# A nanobody against the PKHD-type hydroxylase PCC8801_2196

The target was PCC8801_2196, a PKHD-type hydroxylase from Rippkaea orientalis.

Target sequence: MILTINEVLTSSELNKLLDGLSRAPFVDGKTTAGWHAKLVKNTVQLDKNSQEWKKAENIVKTALDRNMLLKMAVLPKRIHSLLFSRYETGMSYGSHVDNGFMGGQEFWRSDVSFTLFLTSPDSYKGGELVIEMTEGERIYKLEAGSMIVYPSSFLHRVETVTDGVRLVVVGWIESLVRDPSEREFLFDLDTVRRSIFTKEGKSLEFDILSKTYANLLRKWGK

Starting nanobody (VHH): EVQVVESGGGLVQPGGSLRLSCAASGFSSGEVILLLGWYRQAPGNQHERVAIILITGNTFYPDSVKGRFTISRDNAKNTGYLQMNSLKSEDTAVYYCATLVLSGGDPPQIYWGQGTQVTVSS

In silico complex, binder last:
């Protein structure tokens, strides 16, 4: 399931984040790429040892932790391995798949990838996120403060930025539910049971759906 | 507060087509349309559901319109659409868009548009 989430950051949060990043130290993006991904990675990213990194991380995690759509759709257990990535004119990231585990010796699963856009799509040219699927490609270039989530199992790339600056937050989510199809089933079920509650209040149908939802979550949850 | 506005209704001959739009605006931070539906009401009748689309893209239709109507949505623009093909006189009604909106409070809220008239007549 690929899902776009509008306005993850408030205007205030976005402005604080951009201001904090505007003079922050950025280093070569290859430092966090695996052995074959770094052959195609041409980016810079916020130095994780900088004072700005911890402040920026806190703003982003606070916004993600409150987002109910993210909770319903992704069922986050752990949001991890955040990168503040910058693409200047001429930069790109060729086709790759993300690592299955992250966090070194912690072995956190990368079940879901996200990209949170920080610069307006009108402020730069190129820089589209392209998700490579068996049935074709999907292309994303979202408004500042908006996010896309997608299964980490897909090949993806970022097209060359030909003008301006693309600034994004990327990160990974270990989900309570490992399988993307099971997450979609739970999300649709949760959506429908909430619709029934809004129309009718607490009912037998709502109770049966809620029981089914809870027991599927117990069955599939890790 | 979320506001919903339909457009694209009008007069069309039997066998013709129309495309309705449902534009939603006025969202607070974090609000999202979980489910978008099209409903219709002819004079003297109760409203009937003619299409539903979930935020996941899954769609559902009653038999009366299946194969003729197609619902779609653009999540980034908070907009839904109803493509109505092979229109029949029986499709004459006021068409309403309804949105189920997730907000910070539970349960979600439902917002209705004012309706757009569709008339299928010779």

Numbering runs sequentially along each chain and follows no antibody scheme. The target's site combined a hydrophobic patch (Leu3, Met68, Leu69, Met72, Phe187) with a polar helical face (Glu184, Asp188, Arg194, Thr198, Lys199).

All structures and binding outcomes here were predicted, and none was measured. Each candidate was built from and compared with the template, the best design so far. Substituted residues always belong to the binder, and their contact partners to the target.

## 1. Asp106 to Glu, Pro108 to Gln

In CDR3, Asp106 formed a salt bridge with the target's Arg194, while Pro108 lay against Arg194 and made a backbone hydrogen bond to Thr198. Predicted affinity hardly changed, and the template stayed. Glu106 kept the bridge, as its charge would suggest, and Gln108 lost the backbone bond at no evident net cost.

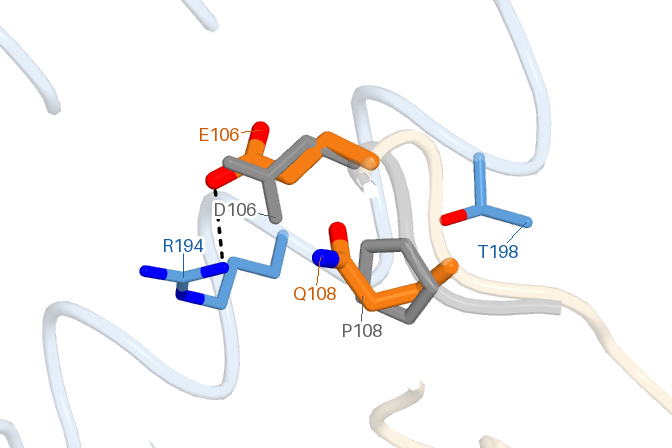
Asp106 to Glu and Pro108 to Gln are shown with old side chains gray, new ones orange, and target Arg194 and Thr198 blue. These views use one predicted model apiece and draw its polar contacts as dashes; the description keeps to bonds found in a majority of the models.

## 2. Ser28 to Asn, Ile55 to Trp, Leu100 to Tyr

Ser28 in CDR1 had no lasting partner, Ile55 in CDR2 met Leu3, Leu69 and Phe187, and Leu100 in CDR3 met Ser195 and Thr198. There was no clear predicted gain or loss. Both aromatics kept the same partners and Asn28 stayed free, so the extra bulk apparently added little.

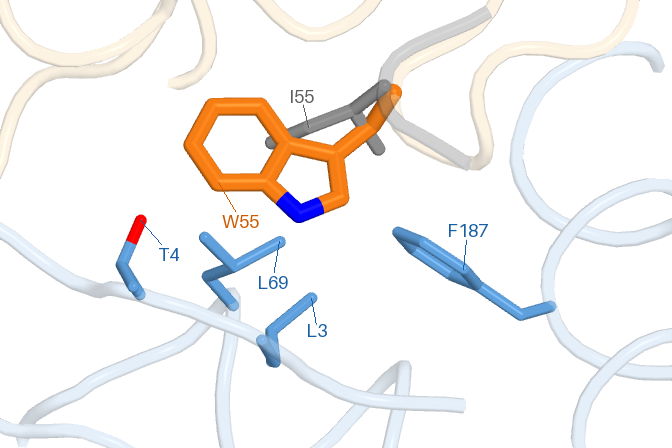
Ile55 to Trp appears beside target Leu3, Leu69 and Phe187.

## 3. Thr56 to Ser, Ile110 to Glu

Thr56 in CDR2 touched Met1, Phe187 and Asp188, hydrogen bonding to the last, and Ile110 in CDR3 rested on Thr198. Predicted affinity rose, and this candidate became the template. Ser56 kept Phe187 and the hydrogen bond, while Glu110 formed a salt bridge with Lys199. Either the smaller hydroxyl residue or the new charge pair could have helped.

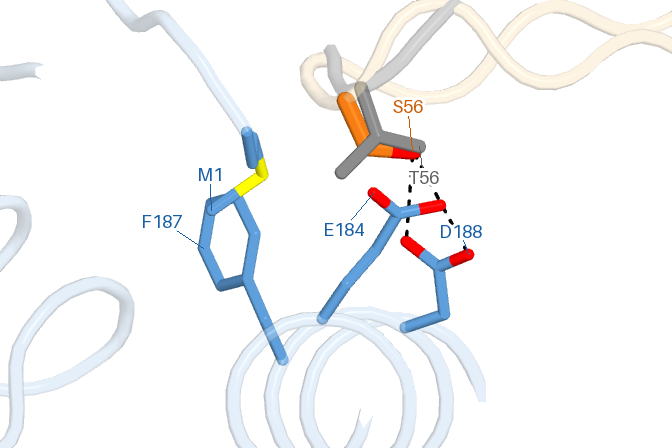
Thr56 to Ser appears beside target Met1, Phe187 and Asp188.

## 4. Ile55 to Leu, Ser103 to Thr, Glu110 to Val

Ile55 occupied the hydrophobic patch, Ser103 in CDR3 had no stable contact, and Glu110 paired with Lys199. Predicted affinity held level. Leu55 kept the patch, Thr103 stayed free, and Val110 exchanged the salt bridge for packing against Thr198. Small effects may have cancelled.

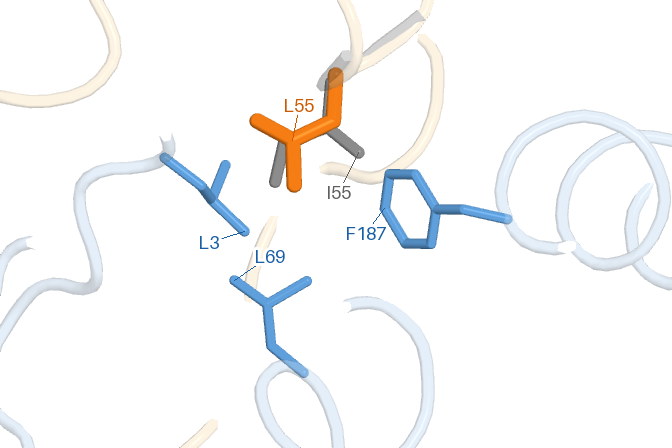
Ile55 to Leu is shown with target Leu3, Leu69 and Phe187.

## 5. Asn58 to His, Glu110 to Asn

Asn58 in CDR2 hydrogen bonded to Glu184 and Asp188, and Glu110 bridged to Lys199. The result was a predicted loss. His58 kept its bonds, but Asn110 only grazed Thr198, and binder Leu54 left Asp188. Crowding by the histidine ring or the missing bridge may have contributed.

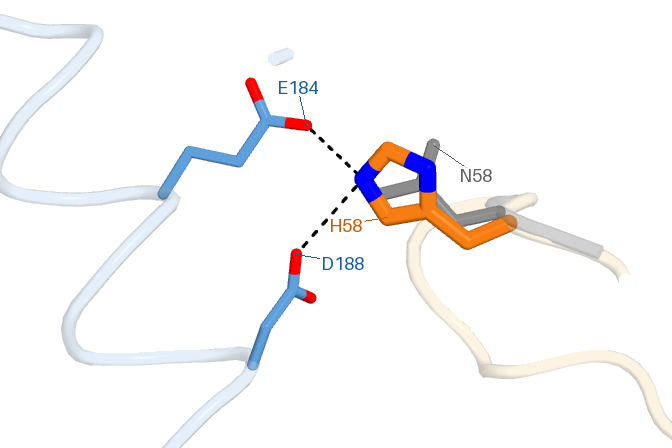
Asn58 to His is shown with target Glu184 and Asp188.

## 6. Ile55 to Leu

Ile55 sat against Leu3, Leu69 and Phe187. Predicted affinity increased slightly, and Leu55 entered the template. Its partners were unchanged, but binder Leu34, Leu35 and Leu102 gained contacts with Phe187, Thr191 and Met72, respectively. Moving the side-chain branch away from the backbone probably let the surrounding loops settle closer.

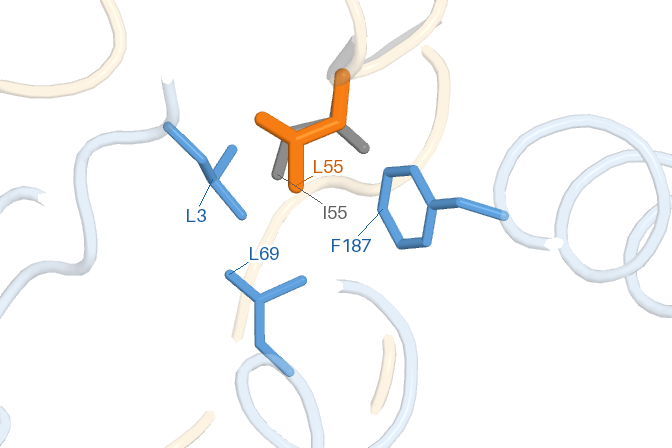
Ile55 to Leu appears among target Leu3, Leu69 and Phe187.

## 7. Val32 to Phe, Leu102 to Ile

Val32 in CDR1 touched Leu69, and Leu102 in CDR3 touched Met68 and Met72. The pair left predicted affinity about the same. Phe32 spread onto both methionines, while Ile102 traded Met72 for Arg194. Binder Arg49 also neared target Lys199, and repulsion may have offset the added packing.

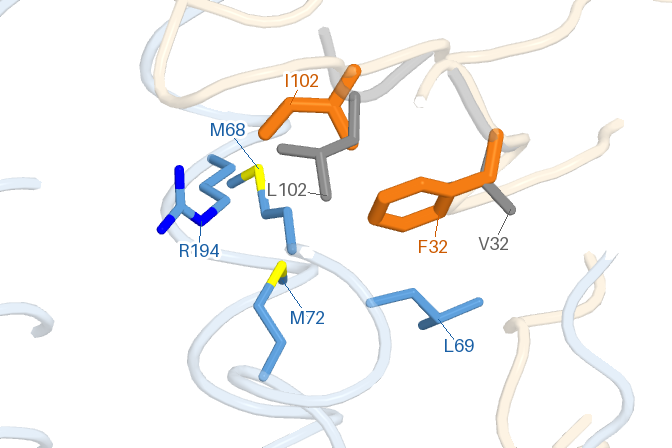
Val32 to Phe and Leu102 to Ile appear with target Met68, Leu69, Met72 and Arg194.

## 8. Leu54 to Arg, Gly104 to Val, Pro108 to His

Leu54 in CDR2 leaned on Asp188, Gly104 in CDR3 brushed Met68, and Pro108 engaged Arg194 and Thr198. Predicted affinity fell sharply. The nanobody could no longer be placed reliably, so contacts could not explain the loss or single out a substitution.

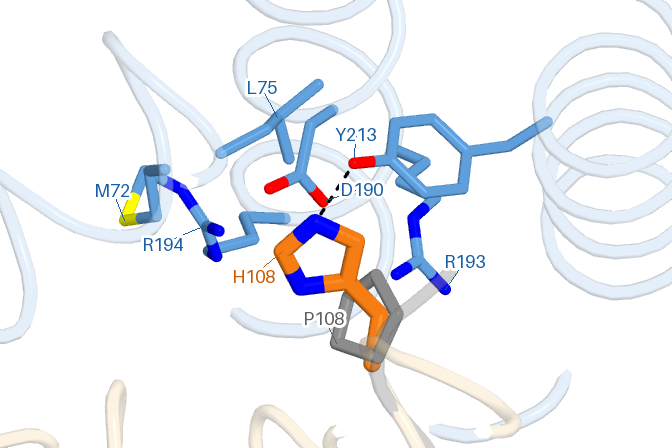
Pro108 to His is shown near target Met72 and Arg194, with the old binder laid onto the new pose.

## 9. Gly104 to Ile

Gly104 made only glancing contact with Met68. Predicted affinity decreased. Ile104 packed no better, and the hydrogen bonds from binder Asn58 to Glu184 and from the binder's Pro108 backbone to Thr198 disappeared. Glycine probably allowed a loop shape that bulky residues resisted.

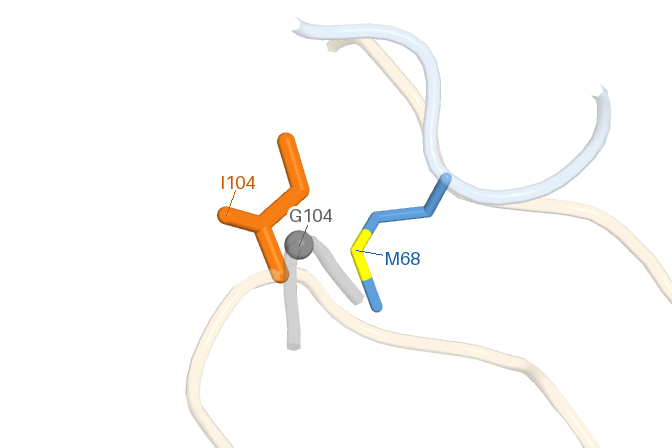
Gly104 to Ile appears beside target Met68.

## 10. Leu54 to Lys, Pro107 to Phe

Leu54 rested on Asp188, and Pro107 in CDR3 on Phe197. A large predicted loss followed. Phe107 kept its partner and Lys54 formed a salt bridge with Asp188, but binder Ser56 and Asn58 lost their hydrogen bonds to the target's acids. The long cation may have displaced that network without adequately replacing it, though Phe107 could share the blame.

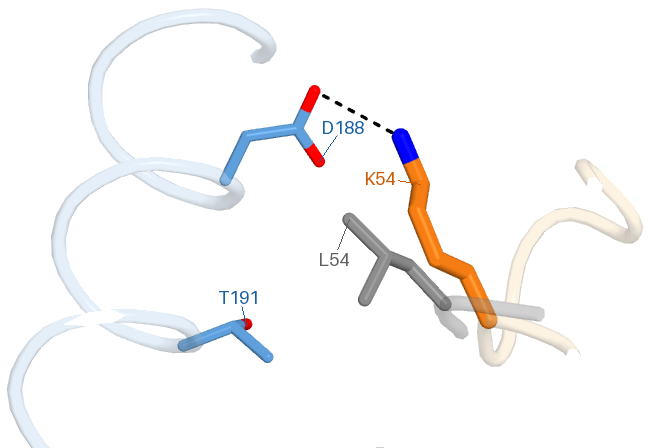
Leu54 to Lys is shown with target Asp188 and Thr191.

## 11. Val32 to Leu, Leu100 to His, Leu102 to Gln

Val32 contacted Leu69, Leu100 contacted Ser195 and Thr198, and Leu102 covered Met68 and Met72. Together the substitutions made predicted affinity fall steeply. Leu32 kept Leu69, and His100 and Gln102 hydrogen bonded to Ser195 and Arg194, respectively. However, Gln102 left Met72, and binder Leu34 and Leu35 lost packing. The new bonds probably could not repay the lost hydrophobic contact and the cost of taking polar groups out of water.

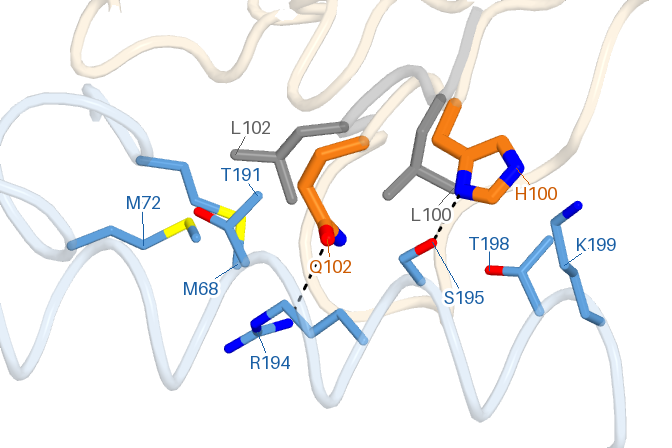
Leu100 to His and Leu102 to Gln appear with target Met68, Met72, Arg194 and Ser195.

## 12. Ser29 to Glu, Gly104 to Trp

Ser29 in CDR1 skimmed Thr10, and Gly104 skimmed Met68. This candidate gave a predicted loss. Glu29 gained a salt bridge with Arg66, but Trp104 found no stable partner, and binder Leu34, Leu35 and Leu102 lost contacts. As in candidate 9, bulk at position 104 was the likelier cause.

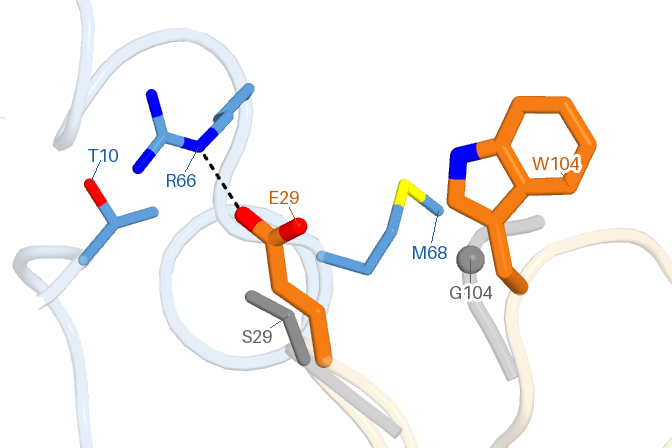
Ser29 to Glu and Gly104 to Trp appear with target Thr10, Arg66 and Met68.

## 13. Ser29 to Pro, Gly105 to Asp, Pro108 to Thr

Ser29 lightly touched Thr10, Gly105 in CDR3 grazed Met68, and Pro108 held Arg194 and Thr198. A slight predicted gain made this the template. Pro29 and Asp105 remained peripheral, while Thr108 kept proline's contacts and added hydrogen bonds to Thr198 and the Arg194 backbone. These plausibly helped, although the substitution was not tested alone.

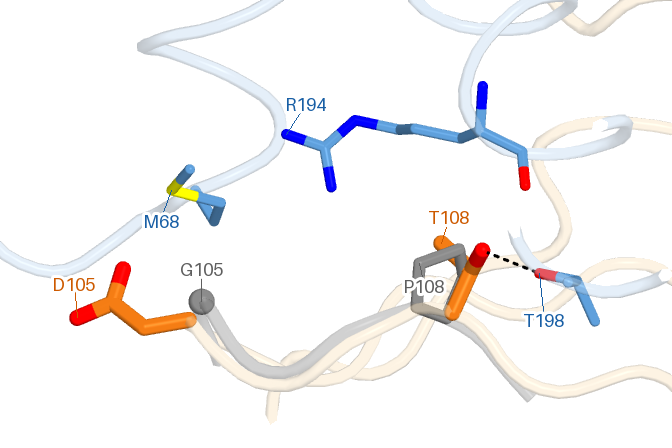
Gly105 to Asp and Pro108 to Thr appear with target Met68, Arg194 and Thr198.

## 14. Asn58 to Arg, Thr108 to Tyr

Asn58 hydrogen bonded to Glu184 and Asp188, and Thr108 to Arg194 and Thr198. Predicted affinity was essentially unchanged. Arg58 formed salt bridges with both acids, whereas Tyr108 kept only its packing against Arg194. One change may have balanced the other.

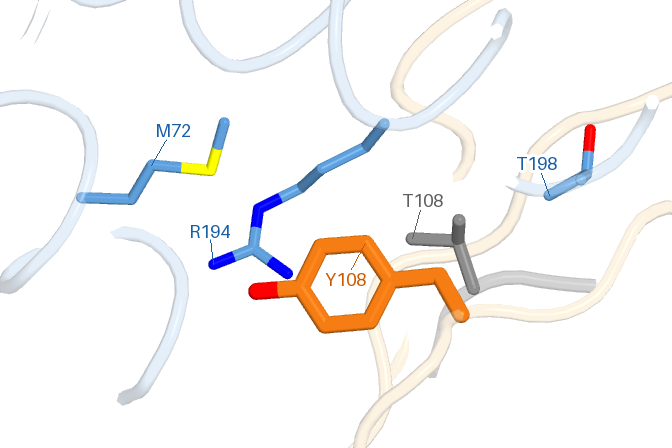
Thr108 to Tyr is shown with target Met72, Arg194 and Thr198.

## 15. Ser56 to Thr, Glu110 to Leu

Ser56 touched Glu184 and Phe187 and hydrogen bonded to Asp188, while Glu110 paired with Lys199. Predicted affinity fell. Thr56 regained Met1, Leu110 merely lay against Lys199, and binder Asn58 lost its bond to Glu184. Threonine's extra methyl may have disturbed CDR2, though its effect could not be separated from that of Leu110.

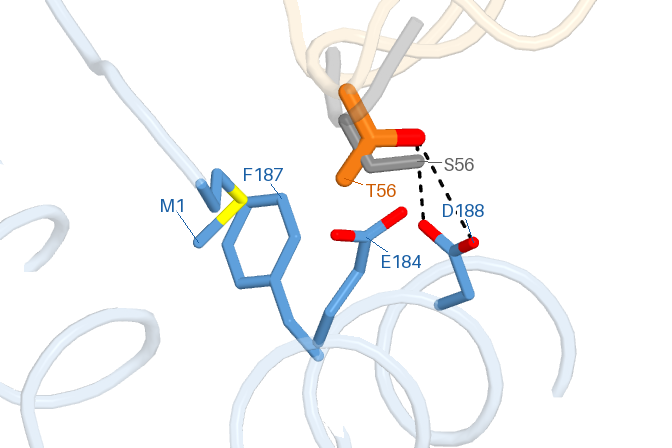
Ser56 to Thr appears beside target Met1, Glu184, Phe187 and Asp188.

## 16. Val101 to Ile, Glu110 to Val

Val101 in CDR3 had no persistent partner, and Glu110 bridged to Lys199. Neither a predicted gain nor a loss emerged. Ile101 stayed off the target and Val110 settled on Thr198, suggesting that packing could stand in for the salt bridge.

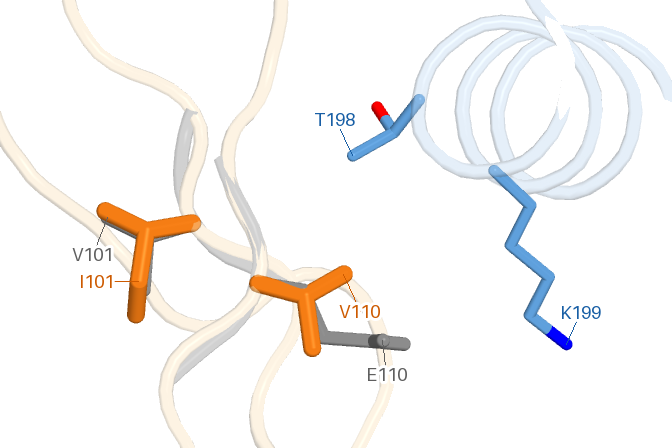
Val101 to Ile and Glu110 to Val appear with target Thr198 and Lys199.

## 17. Val32 to Thr, Pro107 to Thr

Val32 rested on Leu69, while Pro107 by now scarcely reached Phe197. Predicted affinity rose slightly, and both substitutions joined the template. Thr32 kept Leu69 and Thr107 had no lasting contact. Binder Asp106 gained packing against Met68 plus a salt bridge and backbone bond to Arg194, although binder Thr108 lost some hydrogen bonding. Removing proline may have let CDR3 rearrange.

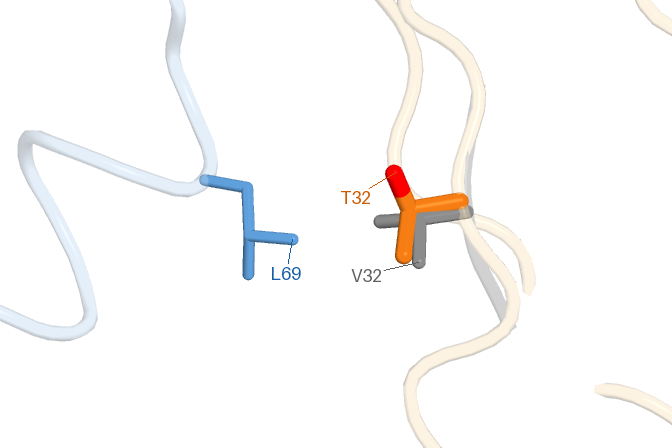
Val32 to Thr is shown beside target Leu69.

## 18. Glu110 to Trp

Glu110 still paired with Lys199. Predicted affinity stayed about level. Trp110 lay across Ser195 and Thr198 instead, so this isolated substitution suggested that the charge pair was replaceable.

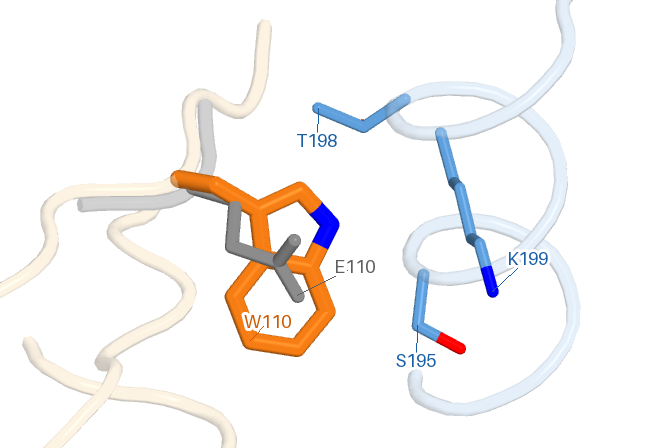
Glu110 to Trp appears with target Ser195, Thr198 and Lys199.

## 19. Leu54 to His, Glu110 to Asn

Leu54 touched Asp188, and Glu110 bridged to Lys199. Little changed in predicted affinity, and the template stayed. Asn110 only brushed Thr198. His54 met Phe187 and hydrogen bonded to Asp188 and Thr191, perhaps compensating for the Asp188 bonds that binder Ser56 and Asn58 lost.

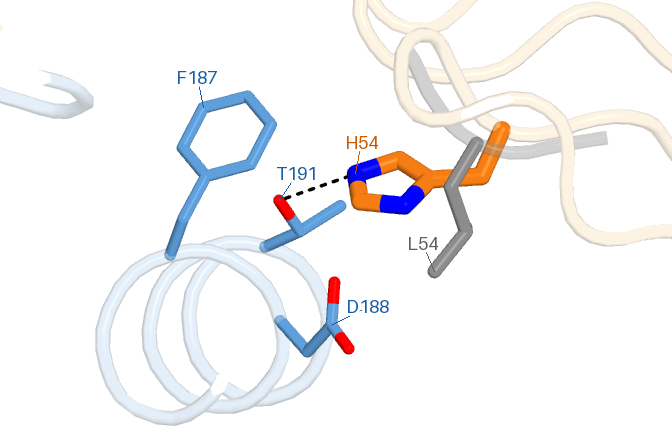
Leu54 to His appears with target Phe187, Asp188 and Thr191.

## What the predictions favored

Candidate 17 was the best design. It accumulated the substitutions of candidates 3, 6, 13 and 17, for a large predicted gain over the start.

Final sequence: EVQVVESGGGLVQPGGSLRLSCAASGFSPGETILLLGWYRQAPGNQHERVAIILLSGNTFYPDSVKGRFTISRDNAKNTGYLQMNSLKSEDTAVYYCATLVLSGDDTTQEYWGQGTQVTVSS

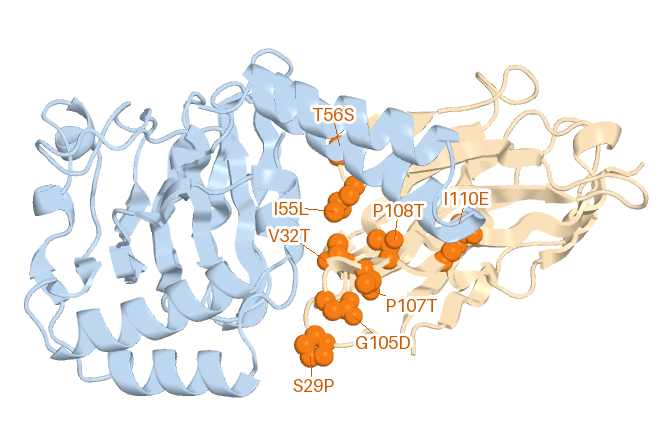
The final complex is shown with the target pale blue, the binder pale orange and side chains differing from the start as orange spheres.

The predictions favored a binder that covered the target's hydrophobic patch with leucines at 34, 55 and 102, supported by Thr32, with Leu35 and Leu100 along the helical face. Candidates with larger aromatics at 32, 55 or 100 brought no predicted gain.

Around that core, they favored compact polar residues: binder Ser56 and Asn58 at the target's Glu184 and Asp188 pair, Asp106 at Arg194, and Thr108 at Thr198. Binder position 110 was permissive, with glutamate, valine and tryptophan faring similarly.

They argued against bulk at binder position 104 and, less certainly because the substitutions came in groups, against long cations at 54 or polar residues at both 100 and 102. A new salt bridge or hydrogen bond did not ensure a predicted gain when existing packing or bonds were lost with it.